Designing a minibinder against a Novosphingobium ATPase

The target is an ATPase from Novosphingobium, possibly a single domain of it.

Target sequence: MRGDASFRLAALTAAGILAWLTSCGFAQARVAEVSDQGAVLRYVAAVPGPPDKAWQVLIVPASWWEGAHSYSGSAANLALDPRPGGCFCEALPGKGGVEHMRVIHSDRGRLLRMSGALGPLQAEAIQGTLTFSLEAEQGGTRIVAEYVLAGYMRGGAGGGLGRIAPAVDAVLESQVERLAARLGGRLVQDAN

Starting minibinder sequence: MSEREKSNQKFMEILVALARKKLEKNPTPENRAEYEALYEEMKKAKGTQEGFDAFIETYLKVTK

The two are predicted to dock like this:
């Protein structure tokens, strides 16, 4: 691979390659679809190691979820029971708890699908389906996180779910990036 | 503050925190302007629906 013209050209024009990468730095397929009725948000991460190792981290959100994005302010209060019907929950010490999502499909090392409207979205008439898919690939595991949202979001002049989709995207992208980093990997550009 | 207002406030706080982290990692004038605009808009909103709507509009403008 070192000798082909495209690789040598890319290496010789580092500034051009860097500019291209900067231009495409926002080209991740985060908002794959948006309308006033809903949104599809999609992220791909490449991490080292087998899917089972990625699974073990995925089902412990206390180890990777950003605590500032929780009701209690601490990721230590997050727990996930990865069985169907299990809760992705947050304890609110002295005050109760929050069900962020409920597991609706779980296949160890391959797929975790949860239903719910993450965080403050649950105060609205919103439904969401968050799916993590894990697939072995050369050099590690590919993780695809896809969040499908639908429903009614209250807003001033006819606000819709599509209007807040970029903000939801920023929050969820940060969480998937943390998962990838915890596993020693990173977000990558979606081939789709 | 009503429960709806608390939820709005939490959402804005999350987005301001993201902007702060982005500024800390890469302190450009653009990232500073983004953080300051969002922080100020959040303060003005006080969780109200009208304030939340204005915050989201600002968010979309400054994050492009």
């Amino acid at each position: 691979m070192r000798g082909d013209a495209s690789f040598r050209l890319a290496a010789l024009t580092a500034a051009g390659i860097l500019a291209w990468l900067t231009s495409c730095g926002f080209a991740q397929a985060r908002v794959a679809e948006v309308s006033d009725q809903g949104a599809v948000l999609r992220y791909v991460a490449a991490v080292p190691g087998p899917p089972d190792k990625a699974w073990q981290v995925l089902i412990v959100p206390a180890s990777w979820w950003e605590g500032a994005h929780s009701y209690s302010g601490s990721a230590a209060n997050l727990a996930l029971d990865p069985r169907p019907g299990g809760c992705f929950c947050e304890a609110l010490p002295g005050k109760g708890g929050v069900e962020h999502m409920r597991v609706i499909h779980s296949d160890r090392g391959r797929l975790l699908r949860m239903s719910g409207a993450l965080g403050p979205l649950q105060a609205e008439a919103i439904q969401g389906t968050l799916t993590f898919s894990l697939e072995a690939e050369q050099g590690g595991t590919r993780i695809v996180a896809e969040y499908v949202l639908a429903g009614y979001m209250r807003g001033g002049a006819g606000g819709g779910l599509g209007r807040i989709a970029p903000a939801v995207d920023a929050v969820l992208e940060s969480q998937v990036e943390r998962l990838a980093a915890r596993l020693g990997g990173r977000l990558v550009q979606d081939a789709n | 503050m009503s429960e709806r207002e608390k939820s709005n406030q939490k959402f804005m706080e999350i987005l301001v925190a993201l902007a702060r982290k982005k500024l800390e990692k890469n302190p450009t004038p653009e990232n500073r302007a983004e953080y300051e605009a969002l922080y100020e808009e959040m303060k003005k909103a006080k969780g109200t629906q009208e304030g939340f709507d204005a915050f989201i509009e600002t968010y979309l403008k400054v994050t492009k």

All structures here are computed rather than measured, as is every verdict on whether a change strengthens, weakens or preserves binding.

The first design combines L15M in the binder's first helix with I56L in its third, and is predicted to be less potent than the starting sequence, our initial baseline. Position 15 still rests against target A167, position 56 still lies against target R163 and I164, and binder Y59 gains a contact with target P166. These contacts do not explain the loss, and neither substitution is kept.

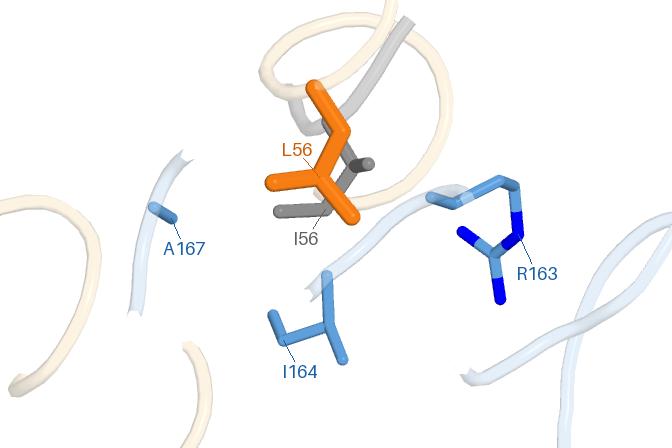
I56L beside target R163, I164 and A167, with the old side chain in gray, the new one in orange and target residues in blue. Only one of the repeated predictions is pictured each time, with dashes for its possible hydrogen bonds; a bond that most other predictions lack is treated as absent in the text.

The R4P variant's predicted binding parallels the baseline. In the first helix, R4 forms a salt bridge with target E124 but also leans on target R154, a like charge. Proline keeps the contact with R154 and gives up both the attraction and the repulsion, which may roughly cancel. The baseline is unchanged.

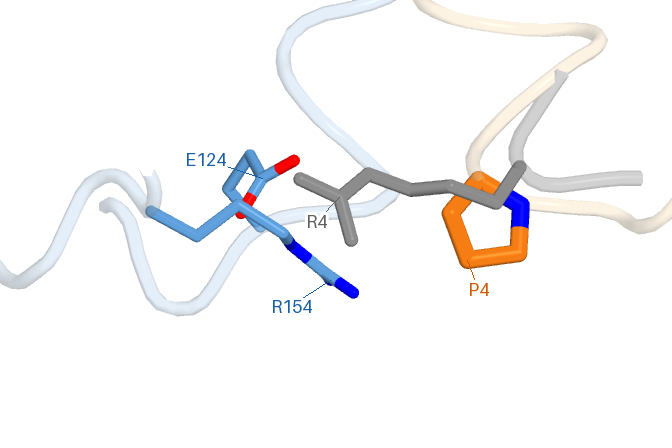
R4P with target E124 and R154.

Computed binding strength for R4D with Y59V seems far lower than for the baseline. The variant cannot be placed reliably on the target, so there are no new contacts to read. Aspartate could repel target E124, and valine may be too short to reach target A167 as Y59 does from the third helix. Either could be responsible, and both are dropped.

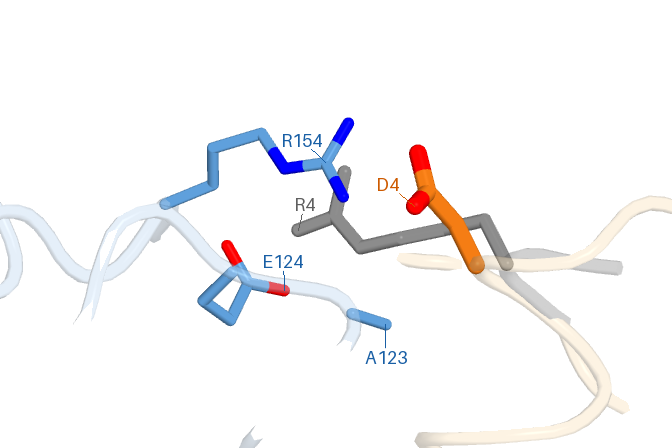
R4D, with the variant laid onto the earlier design's pose, near target A123, E124 and R154.

K10M, in the first helix, renders the binder more potent in the prediction. Lysine makes a hydrogen bond to the backbone of target S70, whereas methionine settles against target S70, Y71 and P120. A flexible, uncharged side chain probably gains more by covering these tyrosine and proline rings than lysine gains from its hydrogen bond. This design becomes the baseline.

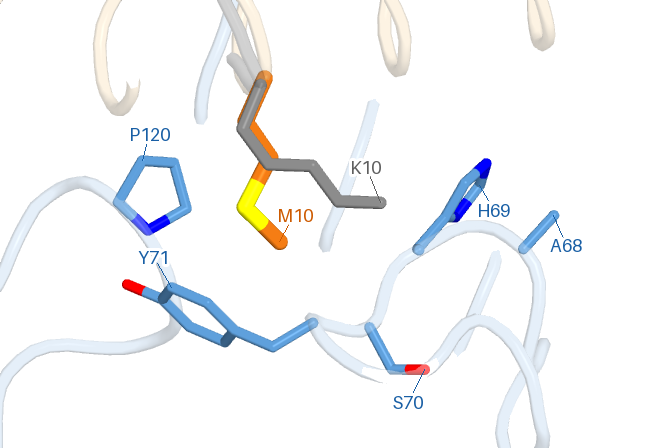
K10M among target A68, H69, S70, Y71 and P120.

The variant with A17S and E57D is predicted to outperform the baseline. Position 17 only grazes target H69, before and after. In the third helix, E57 hardly meets target R163, but the shorter D57 forms a salt bridge with it. Binder K21 also no longer sits near the like charge of target R178. The new bridge is a plausible cause, though neither substitution is tested alone. Both are carried forward.

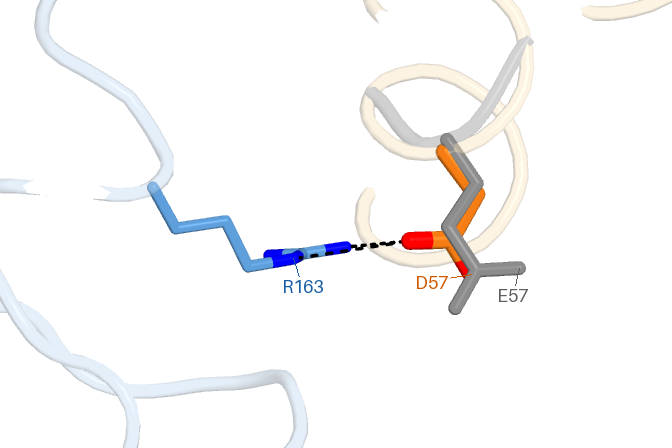
E57D with target R163.

Modelled binding strength for M10Y with I56R seems far lower than for the baseline, and no dependable arrangement of the complex emerges. A rigid tyrosine may not fit where methionine lies along target S70, Y71 and P120. Arginine at 56 would bring a positive charge against target R163 and replace a hydrophobic partner for target I164. The two effects cannot be separated, and the baseline stands.

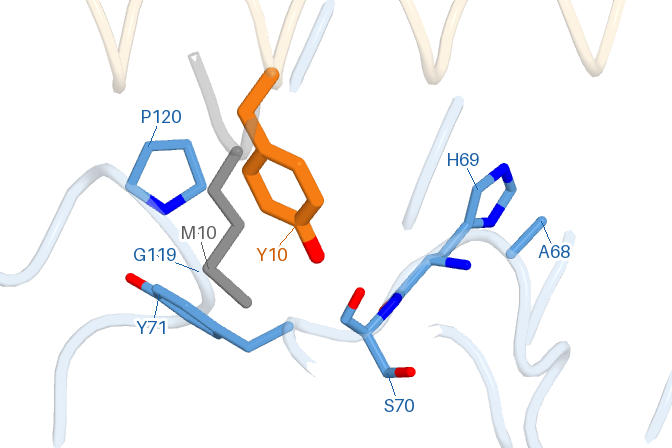
M10Y among target A68, H69, S70, Y71, G119 and P120.

Together, I14Y and D53E are predicted to render the binder much less potent. In the first helix, Y14 keeps isoleucine's contacts with target H69 and V171 and adds hydrogen bonds to target S174 and Q175. In the third, E53 touches target G155 but loses the hydrogen bonds D53 makes with target G156 and R163. The binder shifts, and although its F11 gains target I164, its L18 leaves target H69 and V171. New hydrogen bonds need not pay for a disturbed fit, and the pair is discarded.

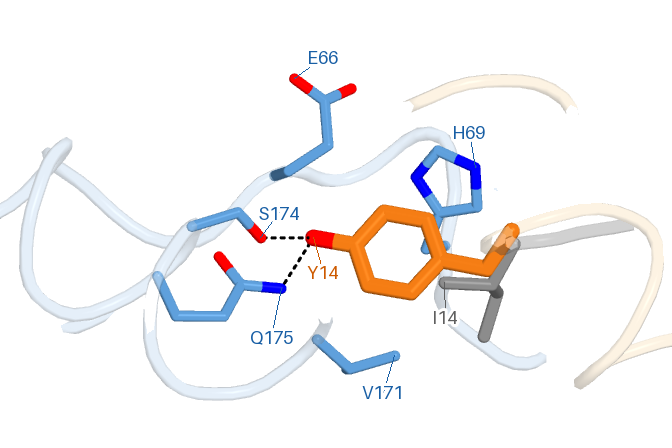
I14Y with target E66, H69, V171, S174 and Q175.

The F11W variant's computed binding is on a par with the baseline. From the first helix, F11 contacts target P120 and A167, and the larger tryptophan also reaches target L121, I164 and V168. Meanwhile, binder R4 loses its salt bridge to target E124. This hydrophobic patch appears to have room for a bigger ring, but without a net benefit, so F11 stays.

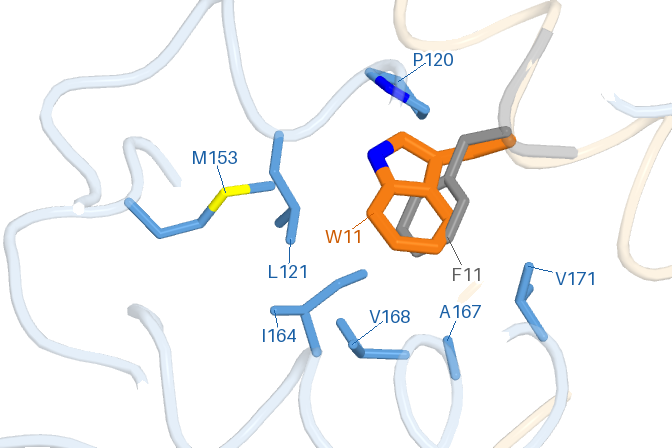
F11W among target P120, L121, M153, I164, A167, V168 and V171.

Predicted binding strength for R4K with D53T seems level with the baseline. Lysine preserves the salt bridge to target E124 and the contact with target R154. Threonine gives up the hydrogen bonds to target G156 and R163 and merely brushes target G155. The binder shifts, bringing its L60 against R163. The hydrogen bonds at 53 therefore look dispensable, at least in this combination. Neither substitution is adopted.

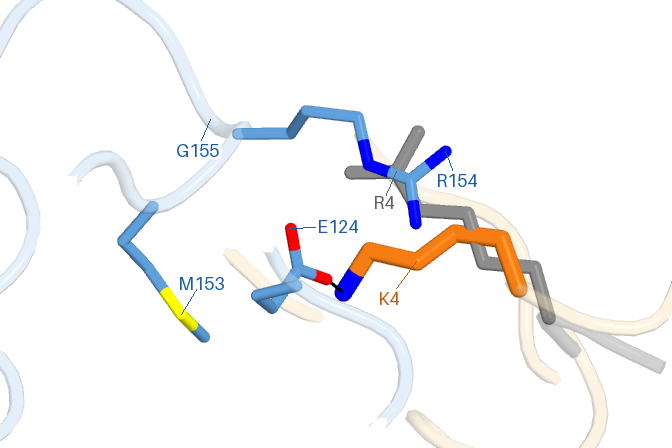
R4K with target E124, M153, R154 and G155.

L15V with I56D renders the binder far less potent in the prediction, and its position on the target becomes uncertain. Valine shortens the side chain that meets target A167 and is less favorable in a helix. Aspartate might seem a good partner for target R163, but it also puts a charge where isoleucine covers target I164. Lost hydrophobic contact at either site could explain the result, and both substitutions are dropped.

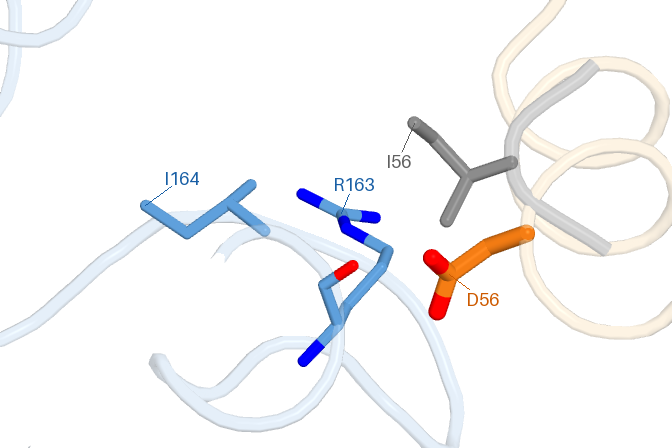
I56D with target R163 and I164.

The I56A variant is predicted to underperform the baseline by a wide margin. Alanine loses target I164 and scarcely reaches target R163. Because this substitution comes alone, it shows that the isoleucine side chain matters, probably by burying I164 and the nonpolar stem of R163. It also makes position 56 a reasonable suspect in the earlier losses involving leucine, arginine and aspartate. I56 stays.

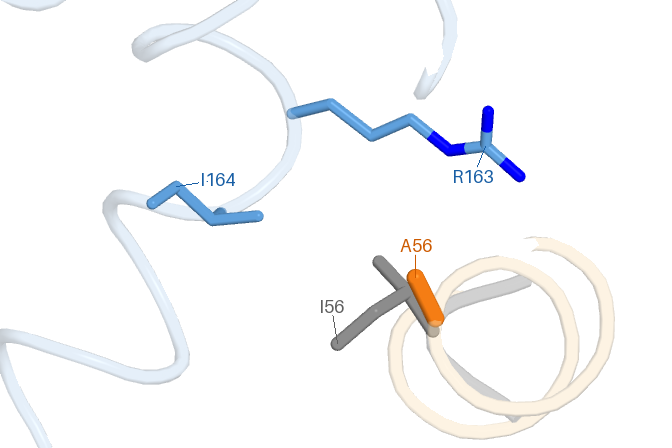
I56A with target R163 and I164.

Computed binding strength for K21H with Q49N seems about the same as for the baseline. In the first helix, histidine loses the salt bridge from K21 to target E66. In the third, asparagine loses the faint contact Q49 has with target R154 and G155. The bridge appears to contribute little, as is common when water competes for both charges. The baseline is retained.

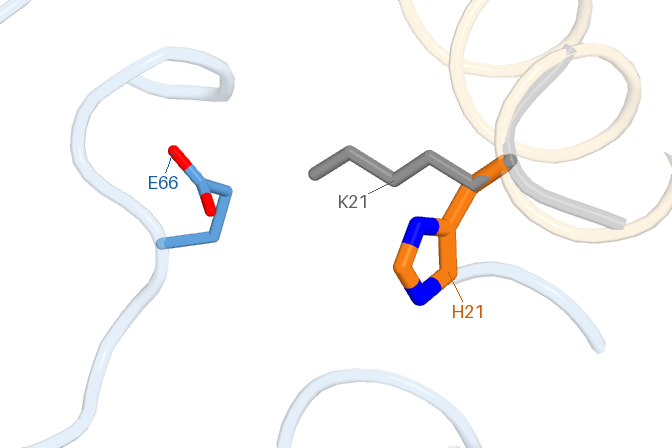
K21H with target E66.

R4H with N8L is predicted to render the binder more potent. Histidine trades the salt bridge for hydrogen bonds to both target E124 and R154, and still rests against R154. Being mostly neutral, it may suit this oppositely charged pair better than arginine does. One helical turn along, L8 lightly touches target E124 and M153, where asparagine has no lasting contact. Binder I14 also gains target P120, and binder Q49 gains a hydrogen bond to the backbone of R154. The credit belongs to the pair, which enters the baseline.

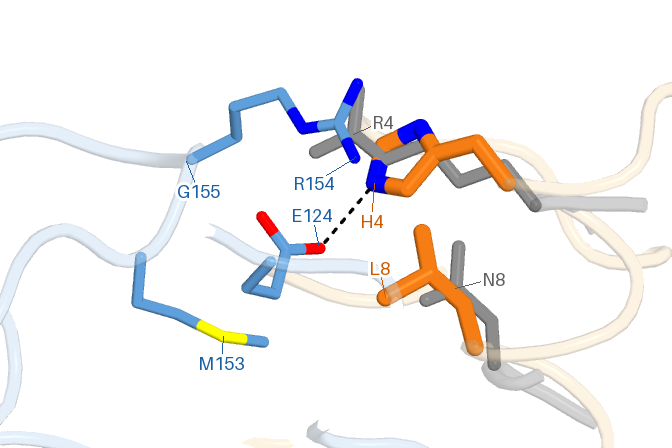
R4H and N8L with target E124, M153, R154 and G155.

The modelled binding of the S7K and K21R variant falls far below the baseline. In the first helix, S7 sits against target P120, and lysine extends to target A123 as well. R21 keeps the salt bridge to target E66, but binder I14 loses P120. Since position 21 tolerates an earlier change, a long, charged residue crowding position 7 is the likelier cause, though this is not isolated. Neither is kept.

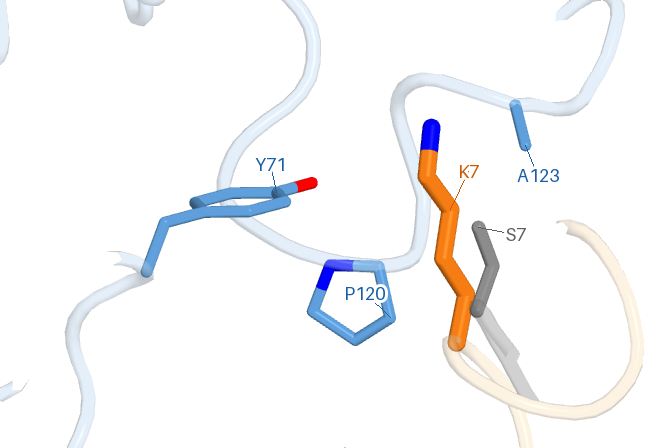
S7K with target Y71, P120 and A123.

Predicted binding strength for F11L with K21Y seems lower than for the baseline. Leucine keeps target P120 and L121 but no longer reaches target A167, and tyrosine loses the bridge to target E66. The binder shifts, and its S7 leaves P120. As tryptophan at 11 and loss of the bridge are each tolerated earlier, leucine may simply be too small for this patch, although Y21 could contribute. The baseline stays.

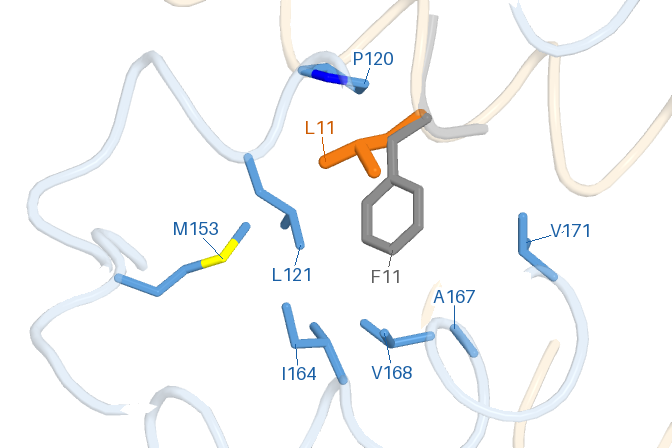
F11L among target P120, L121, M153, I164, A167, V168 and V171.

M10D with D53Q renders the binder less potent, as computed. Aspartate at 10 keeps target P120 but loses target S70 and Y71. Q53 hydrogen bonds to target R163 but lets go of target G155 and G156. Binder S7 loses P120, while binder F11 gains target I164. Giving up methionine's nonpolar cover would fit the earlier gain from K10M, but the change at 53 may share the blame. Both are discarded.

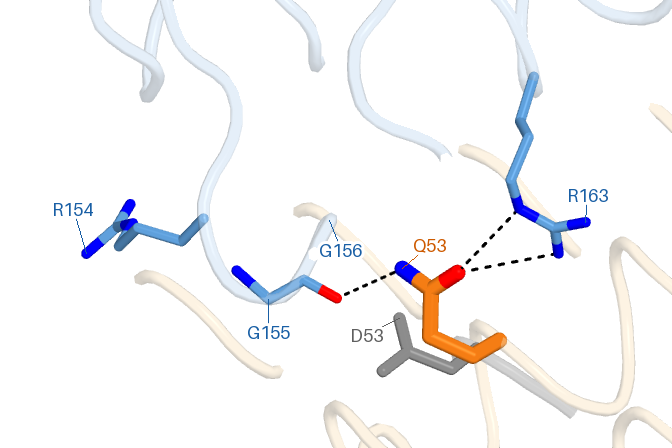
D53Q with target R154, G155, G156 and R163.

The H4L variant is predicted to underperform the baseline. Leucine still lies against target R154 but cannot hydrogen bond to it or to target E124, and a new contact between binder Y59 and target P166 does not make up the difference. Histidine's polar contacts thus seem useful. Proline's earlier tie with arginine is consistent with this, since that swap also removes a repulsion. H4 stays.

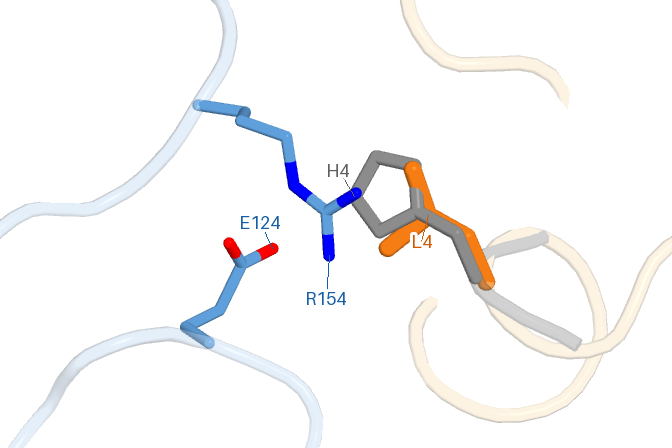
H4L with target E124 and R154.

The best design overall carries R4H, N8L, K10M, A17S and E57D. It is predicted to bind far better than the starting sequence, and its interface is modelled with confidence.

Final sequence: MSEHEKSLQMFMEILVSLARKKLEKNPTPENRAEYEALYEEMKKAKGTQEGFDAFIDTYLKVTK

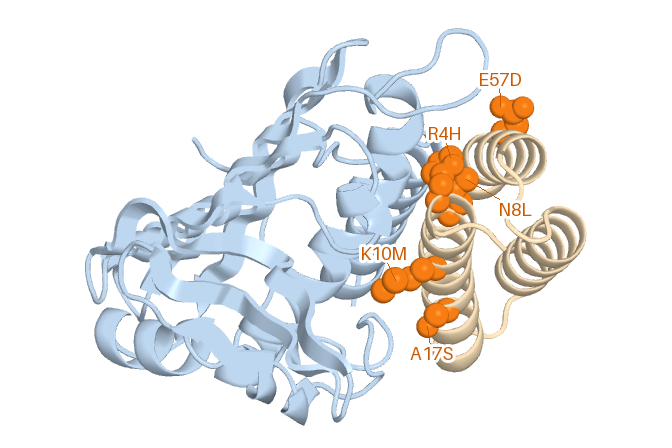
The whole final complex, with the target in pale blue, the binder in pale orange and side chains that differ from the start as orange spheres.

For this target, the predictions favor a closely fitting hydrophobic core supplied by the binder's first and third helices. The clearest needs are isoleucine at 56, against target R163 and I164, and a flexible nonpolar residue such as methionine at 10, across target S70, Y71 and P120. Position 11 seems to want an aromatic ring over target P120, L121 and A167. Binder I14, L15, L18, Y59 and L60 extend this surface across target H69 and the helix running from P166 to V171, and F52 meets target M153, though none of these is tested alone.

Around that core, the predictions favor histidine at 4 to hydrogen bond with target E124 and R154, accompanied by leucine at 8. They also favor aspartate at 57, bridging to target R163, together with serine at 17, which hydrogen bonds to target H69 in the final model. The bridge from binder K21 to target E66 and the hydrogen bonds of binder D53 look more negotiable.

Above all, the predictions argue against shrinking position 56, and against trading histidine at 4 for a nonpolar side chain such as leucine. With less certainty, because the evidence comes from paired substitutions, they discourage charges at 56, aspartate at 4 or 10, tyrosine at 10 or 14, lysine at 7, and smaller side chains at 11, 15 or 59.